The target was the sulfurtransferase TusA.

Target sequence: MTPSISDTTIQHHLDTQGLICPEPVMMLHRTIRKADAGEVIEILATDPATTRDIPNFCRHLGHTLVHQETLAENVDLNIDPDEIRVAGDDNAPTSATLYRYLVKKKNA

Starting minibinder sequence: SDKREMEAFWEFLAPLMAEEARRKGRAVVPRDRRLLEAFFADFERDTGLRVPFSMAFAGGELYLSMTIRN

Computed backbone of the complex, before any changes:
């Protein structure tokens, strides 16, 4: 048992980086439909609309938003979030904020 | 029920797309055709309504058409 690293057990991993409204919530809905009640879905997203849309999805459909955080700012799309150490401007206006959400499916 | 759940999701999704379109000044639809087709297939299976895959814009507004075909 690994209680220090598995206090929240994640059953589904959903990567929506580079996707834009309404795509992330549509993918989340499909994942929710496949999940069992009480299971937790981790979502990665770069569309800032998800900061509004995922909480509202949970509220409207009755699921629980367990966690919401910003992992990094000014990331390129398709960049591994763990590699974000860039402080400088690379002349490209291509930057995105990386968000992470944990959503727990409601009981039936 | 699956029908009630799918209807609730649509009630969430339709205003969300309309609000985002208003904010951006342009239509907001999924770019991935497969995602849209999967949603319509699920919707038809769960509700019994058949929806053609058509998107129409009039005056900068999005119309997602769910038309019952004869």
């Amino acid at each position: 048992m690994t209680p220090s690293i598995s206090d929240t057990t994640i059953q589904h991993h959903l990567d929506t980086q580079g996707l834009i409204c309404p795509e992330p919530v549509m993918m989340l809905h499909r994942t929710i439909r496949k999940a069992d009640a009480g299971e937790v879905i981790e979502i990665l997203a770069t569309d800032p609309a998800t900061t509004r849309d995922i909480p509202n999805f949970c509220r409207h459909l009755g699921h629980t938003l367990v966690h919401q955080e910003t992992l990094a700012e000014n990331v390129d799309l398709n960049i591994d979030p763990d590699e974000i150490r860039v402080a400088g401007d690379d002349n490209a206006p291509t930057s995105a904020t990386l968000y992470r959400y944990l959503v727990k499916k409601k009981n039936a | 029920s699956d029908k009630r759940e799918m209807e609730a999701f649509w009630e969430f999704l339709a205003p969300l797309m309309a609000e985002e379109a208003r904010r951006k000044g342009r239509a907001v639809v999924p770019r991935d055709r497969r995602l849209l087709e999967a949603f319509f297939a699920d919707f038809e299976r769960d509700t019994g309504l058949r929806v053609p895959f058509s998107m129409a814009f009039a005056g900068g507004e999005l119309y997602l058409s769910m038309t019952i075909r004869n």

Nothing was measured experimentally; all structures and binding effects were computational predictions.

The first step changed binder proline 30 to isoleucine and was predicted to improve binding. In the binder's second helix, the proline had rested against target Pro22 and Glu23. Isoleucine kept both neighbors and also reached target Met26, suggesting that a longer hydrocarbon side chain covered this nonpolar surface more fully. Nearby, binder Val28 met target Pro22 and binder Leu35 met target Arg30, although binder Arg31 lost a hydrogen bond to the target's Gly18 backbone. This design became the incumbent, the basis for further substitutions.

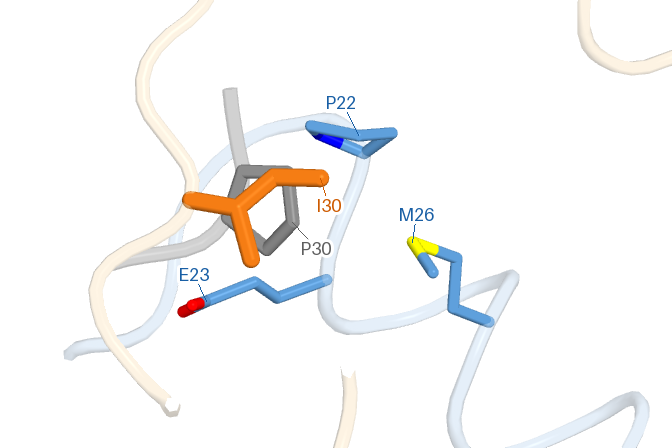
Proline 30 (gray) to isoleucine (orange) beside target Pro22, Glu23 and Met26 (blue), with the old binder overlaid on the new pose. Dashes in these pictures mark polar contacts in a single prediction; the description keeps to bonds found in a majority of the models.

Next, phenylalanine 12 to leucine and lysine 24 to tyrosine, both in the binder's first helix, left predicted binding about the same. Leucine retained target Asn56 and His60 but no longer reached Val25 and Phe57, while tyrosine gave up the lysine's marginal contact with target Ile20. Contacts came and went elsewhere, and gains such as binder Leu36 against target Met26 may have offset the losses. The incumbent stayed.

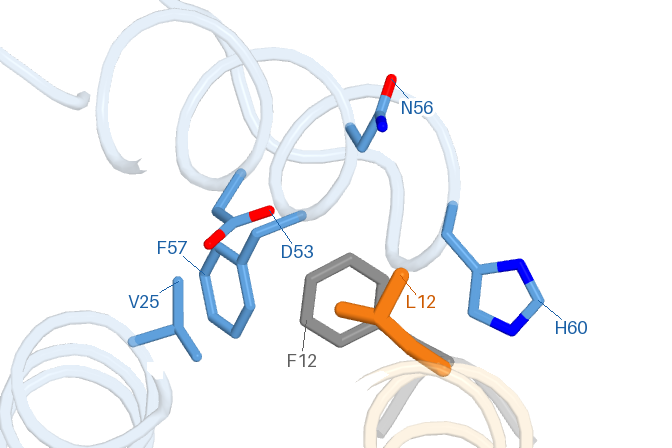
Phenylalanine 12 to leucine, with target Val25, Asp53, Asn56, Phe57 and His60.

Changing binder glutamate 20 to aspartate and tyrosine 63 to phenylalanine made little difference in silico, and neither was kept. The shorter aspartate still touched target Cys21 but lost the salt bridge to target Arg52, which therefore seemed dispensable. Position 63, in the binder's second strand, went from grazing target Val86 to having no stable contact.

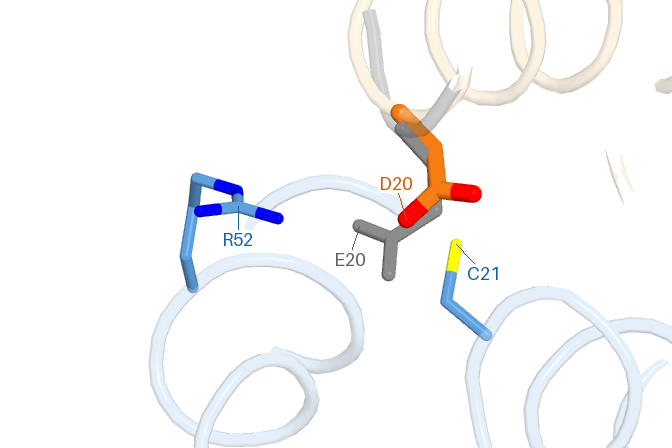
Glutamate 20 to aspartate, with target Cys21 and Arg52.

On its own, binder tyrosine 63 to glutamine was neutral in the calculation. Trading the ring for a polar amide removed only the faint contact with target Val86, as might be expected outside the main interface. The incumbent was retained.

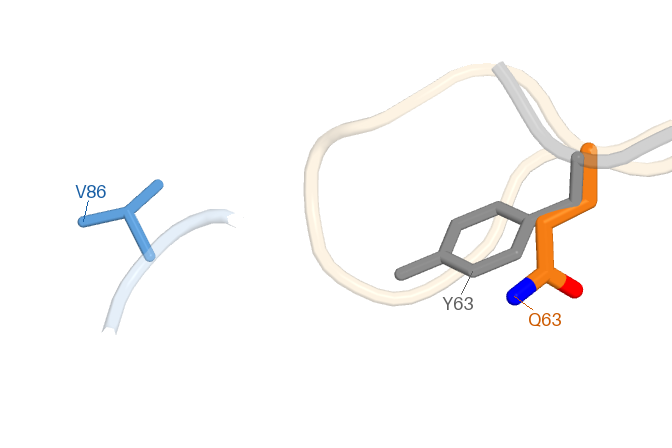
Tyrosine 63 to glutamine, with target Val86.

Substituting binder leucine 35 to methionine had essentially no predicted effect and was not adopted. From the second helix, leucine had lain against target Glu23, Met26, Met27 and Arg30. Methionine preserved all but Arg30, so a flexible hydrophobic side chain of similar size appeared to be an adequate replacement.

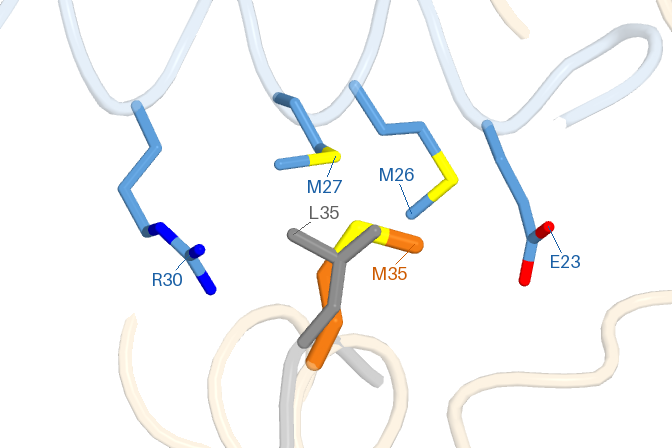
Leucine 35 to methionine, with target Glu23, Met26, Met27 and Arg30.

A step combining arginine 31 to glutamate with aspartate 46 to threonine, both in the binder's second helix, underperformed the incumbent in silico. Position 31 kept its backbone hydrogen bond to target Glu23, but no longer leaned on target Glu83 or hydrogen-bonded to that residue's backbone. Uncharged threonine could not sustain the aspartate's salt bridge to target Arg33. Either loss might have been responsible, and the pair was discarded.

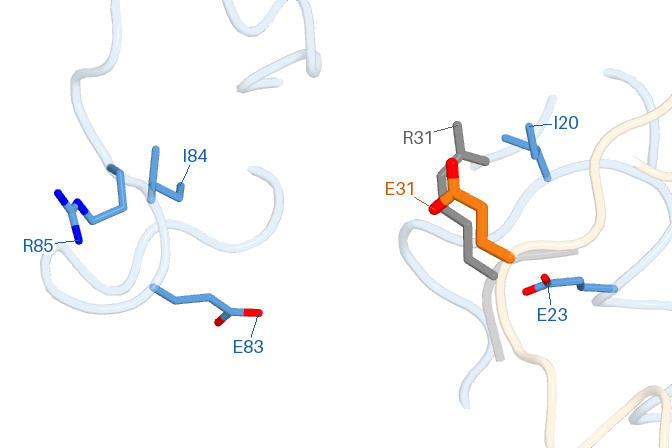
Arginine 31 to glutamate, with target Ile20, Glu23, Glu83, Ile84 and Arg85.

Binder alanine 8 to histidine, together with leucine 35 to tyrosine, was strongly disfavored by the calculation. In the first helix, position 8 exchanged a backbone hydrogen bond to target His60 for contact with target Leu61. Tyrosine 35 stayed beside target Met27 and Arg30 but lost Glu23 and Met26. Its ring may have been too bulky for the leucine's place, though the histidine could also have contributed. The incumbent stood.

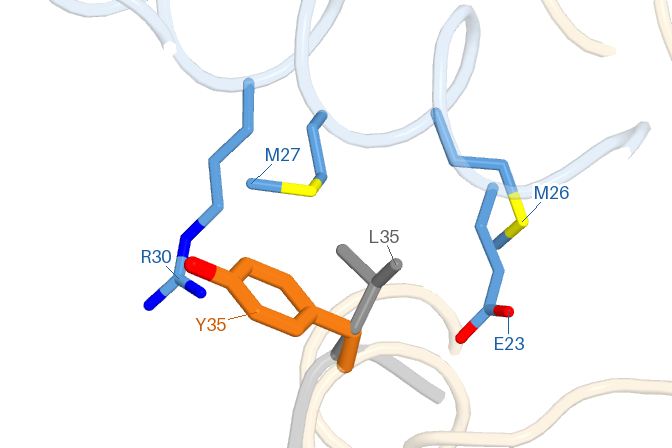
Leucine 35 to tyrosine, with target Glu23, Met26, Met27 and Arg30.

The binder substitutions isoleucine 30 to valine and arginine 31 to glycine were predicted to diminish binding and were dropped. Valine, smaller by a carbon, kept target Pro22 and Glu23 but fell short of Met26. Glycine maintained the backbone hydrogen bond to target Glu23, yet had no side chain to offer target Glu83. Both changes removed contacts, so the cost could not be assigned to either alone.

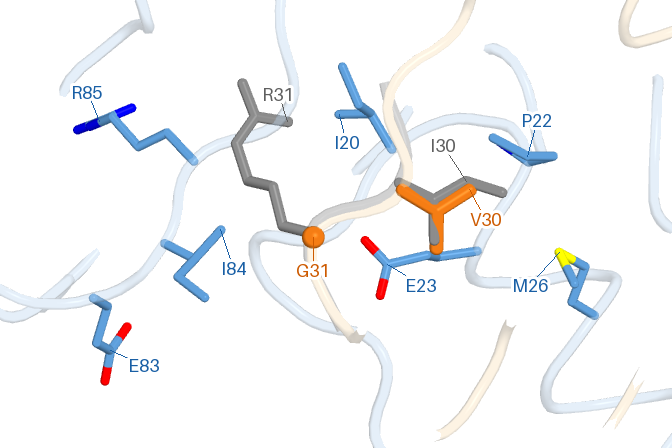
Arginine 31 to glycine and isoleucine 30 to valine, with target residues including Pro22, Glu23, Met26 and Glu83.

Pairing binder arginine 23 to glutamate with arginine 31 to glycine also underperformed in silico. Arg23, in the binder's first helix, had placed a positive charge near target Arg52. Glutamate removed that potential repulsion but formed no lasting contact, while glycine again lost target Glu83. The recurring penalty when binder Arg31 was replaced suggested that its side chain mattered in this pose, although it was never changed alone. The incumbent remained.

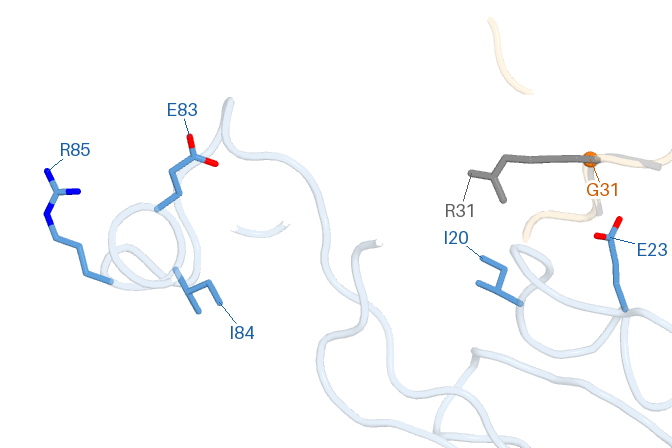
Arginine 31 to glycine, with target Ile20, Glu23, Glu83, Ile84 and Arg85.

In the binder's second helix, leucine 35 to glutamate plus phenylalanine 39 to isoleucine was predicted to impair binding severely, and neither was carried forward. Glutamate gained a salt bridge to target Arg30 and kept Met27, but lost Glu23 and Met26. Isoleucine preserved the phenylalanine's contact with target Met26 and added Arg30. Farther away, binder Glu5 let go of target His29 and Arg33. A plausible reading was that a new ion pair could not repay the loss of hydrophobic packing at position 35.

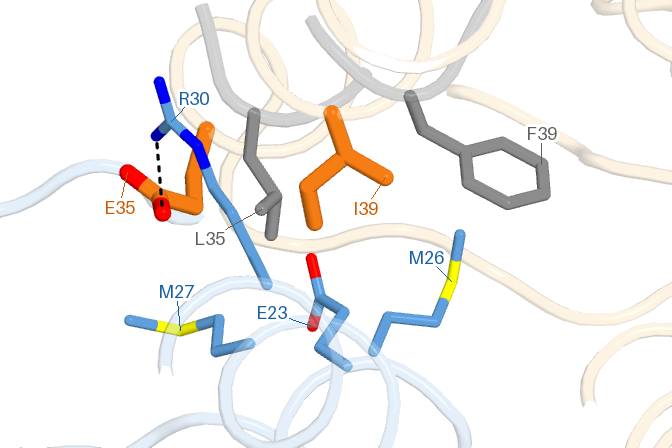
Leucine 35 to glutamate and phenylalanine 39 to isoleucine, with target Glu23, Met26, Met27 and Arg30.

With phenylalanine 12 to tyrosine, the binder came out about level with the incumbent in the calculation. The ring still sat against target Val25, Asn56, Phe57 and His60, and a hydrogen bond formed to the target's Asp53 backbone. That bond may only have repaid the cost of taking the hydroxyl out of water. Phenylalanine was kept.

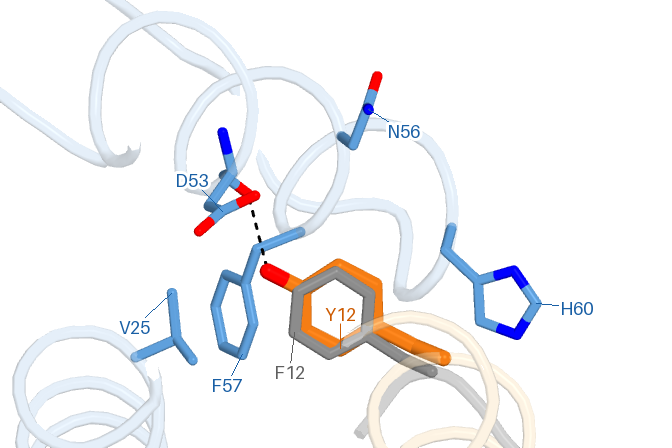
Phenylalanine 12 to tyrosine, with target Val25, Asp53, Asn56, Phe57 and His60.

The single binder substitution leucine 35 to lysine underperformed by a wide margin in silico and was rejected. The complex could not be modelled reliably, so there were no new contacts to interpret. Since leucine had covered target Met26 and Met27, the likely difficulty was placing a charge on a nonpolar patch. That inference also fitted the tolerance of methionine and the poor showing of the design containing glutamate.

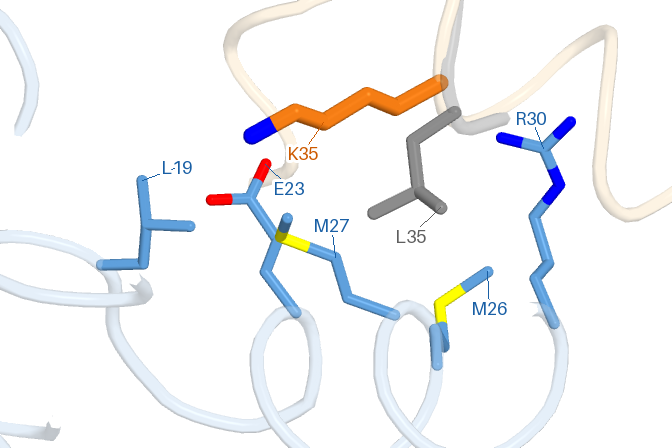
Leucine 35 to lysine, superimposed on the earlier design's pose, with target Leu19, Glu23, Met26, Met27 and Arg30.

Glutamate 5 to arginine and arginine 23 to tyrosine, both in the binder's first helix, were disfavored by the calculation. Glutamate had hydrogen-bonded to target His29 and formed a salt bridge with target Arg33, whereas arginine merely brushed target Leu61. Tyrosine removed the positive charge near target Arg52 but found no steady partner. Charge reversal beside target Arg33 seemed the likelier cause, though it was not isolated. The incumbent was unchanged.

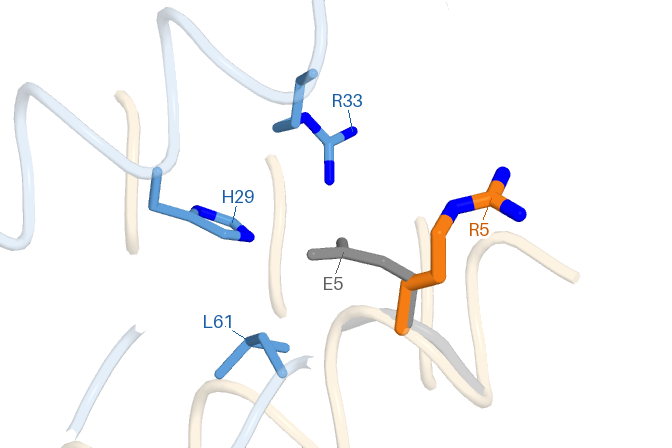
Glutamate 5 to arginine, with target His29, Arg33 and Leu61.

Binder arginine 23 to lysine, combined with aspartate 32 to phenylalanine, was predicted to boost binding. Lysine left a positive charge near target Arg52. In the second helix, position 32 traded a backbone hydrogen bond to target Glu23 for packing against target Pro22. The whole pose shifted: binder Phe9 gained target Val25, binder Leu13 gained target Pro22, and binder Glu5 left target His29 and Arg33 for a salt bridge with target Lys106. Aromatic rings often sit well against proline, which offered one explanation, but the effects of the two substitutions and the movement could not be separated. This design became the incumbent.

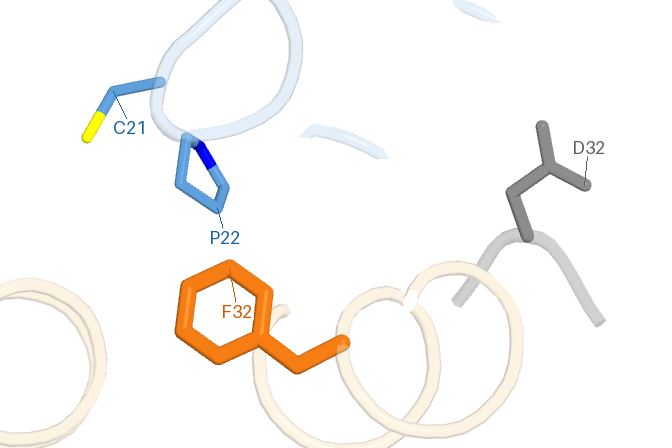
Aspartate 32 to phenylalanine, with target Cys21 and Pro22 and the old binder overlaid on the new pose.

Changing aspartate 2 to proline and alanine 18 to lysine in the binder's first helix left computed binding much as it was. Proline lost the aspartate's glancing contact with target Arg33, and position 18 had no persistent target contact in either form. Both sites appeared peripheral, and neither substitution was retained.

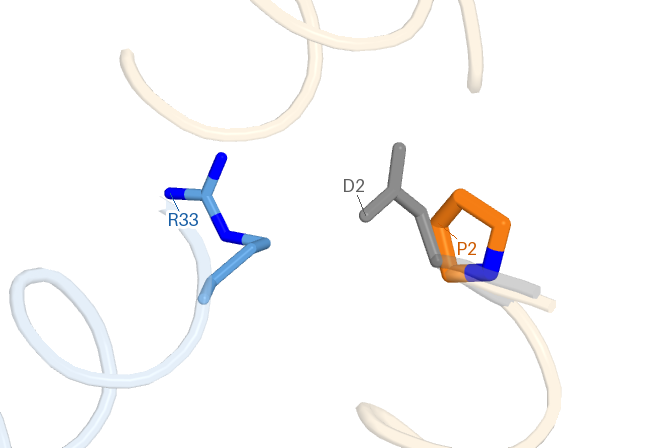
Aspartate 2 to proline, with target Arg33.

Binder glutamate 20 to tyrosine with arginine 31 to alanine roughly matched the incumbent in silico and did not replace it. Tyrosine stayed against target Cys21 and added hydrogen bonds to target Arg52 and Asp53, while binder Glu19 gained a salt bridge to the same arginine. Alanine gave up the contacts that binder Arg31 had made in the shifted pose, namely packing against target Ile20 and a hydrogen bond to the target's Cys21 backbone. The gains and losses may have cancelled.

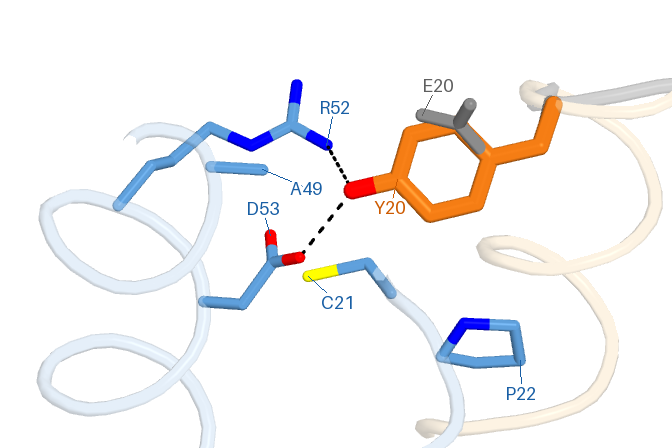
Glutamate 20 to tyrosine, with target Cys21, Pro22, Ala49, Arg52 and Asp53.

The best design overall carried proline 30 to isoleucine, arginine 23 to lysine and aspartate 32 to phenylalanine. It far outperformed the starting binder in silico, and its interface was predicted with confidence.

Final sequence: SDKREMEAFWEFLAPLMAEEARKKGRAVVIRFRRLLEAFFADFERDTGLRVPFSMAFAGGELYLSMTIRN

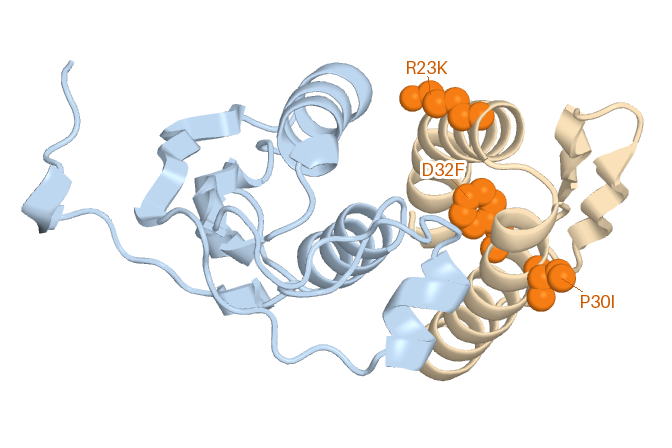
The whole final complex, with the target in pale blue, the binder in pale orange and side chains that differ from the start as orange spheres.

Taken together, the predictions favored a binder whose two helices covered target Cys21, Pro22, Val25, Met26 and Phe57 with hydrophobic side chains. Binder Phe9, Phe12, Leu13, Leu16 and Met17 supplied these from the first helix, and Phe32, Leu35 and Phe39 from the second. Position 35 was best served by leucine or methionine, while position 12 accepted tyrosine and, in a paired step, leucine. Isoleucine was preferred to proline at position 30, although it was no longer among the interface contacts in the final pose.

Around this core, the favored design set acidic side chains against the target's basic ones: binder Glu5 against target Lys106, binder Asp42 against target Arg33, and binder Asp46 against target Arg33 and Lys34. The calculations also leaned toward keeping binder Arg31, whose removal was tolerated only alongside new contacts elsewhere. They argued most clearly against lysine at position 35 and, on the evidence of paired substitutions, against glutamate or tyrosine there and against giving up the acids at positions 5 and 46. Added hydrogen bonds and salt bridges did not ensure a predicted gain, whereas both favored steps extended nonpolar contact around target Pro22 and Met26.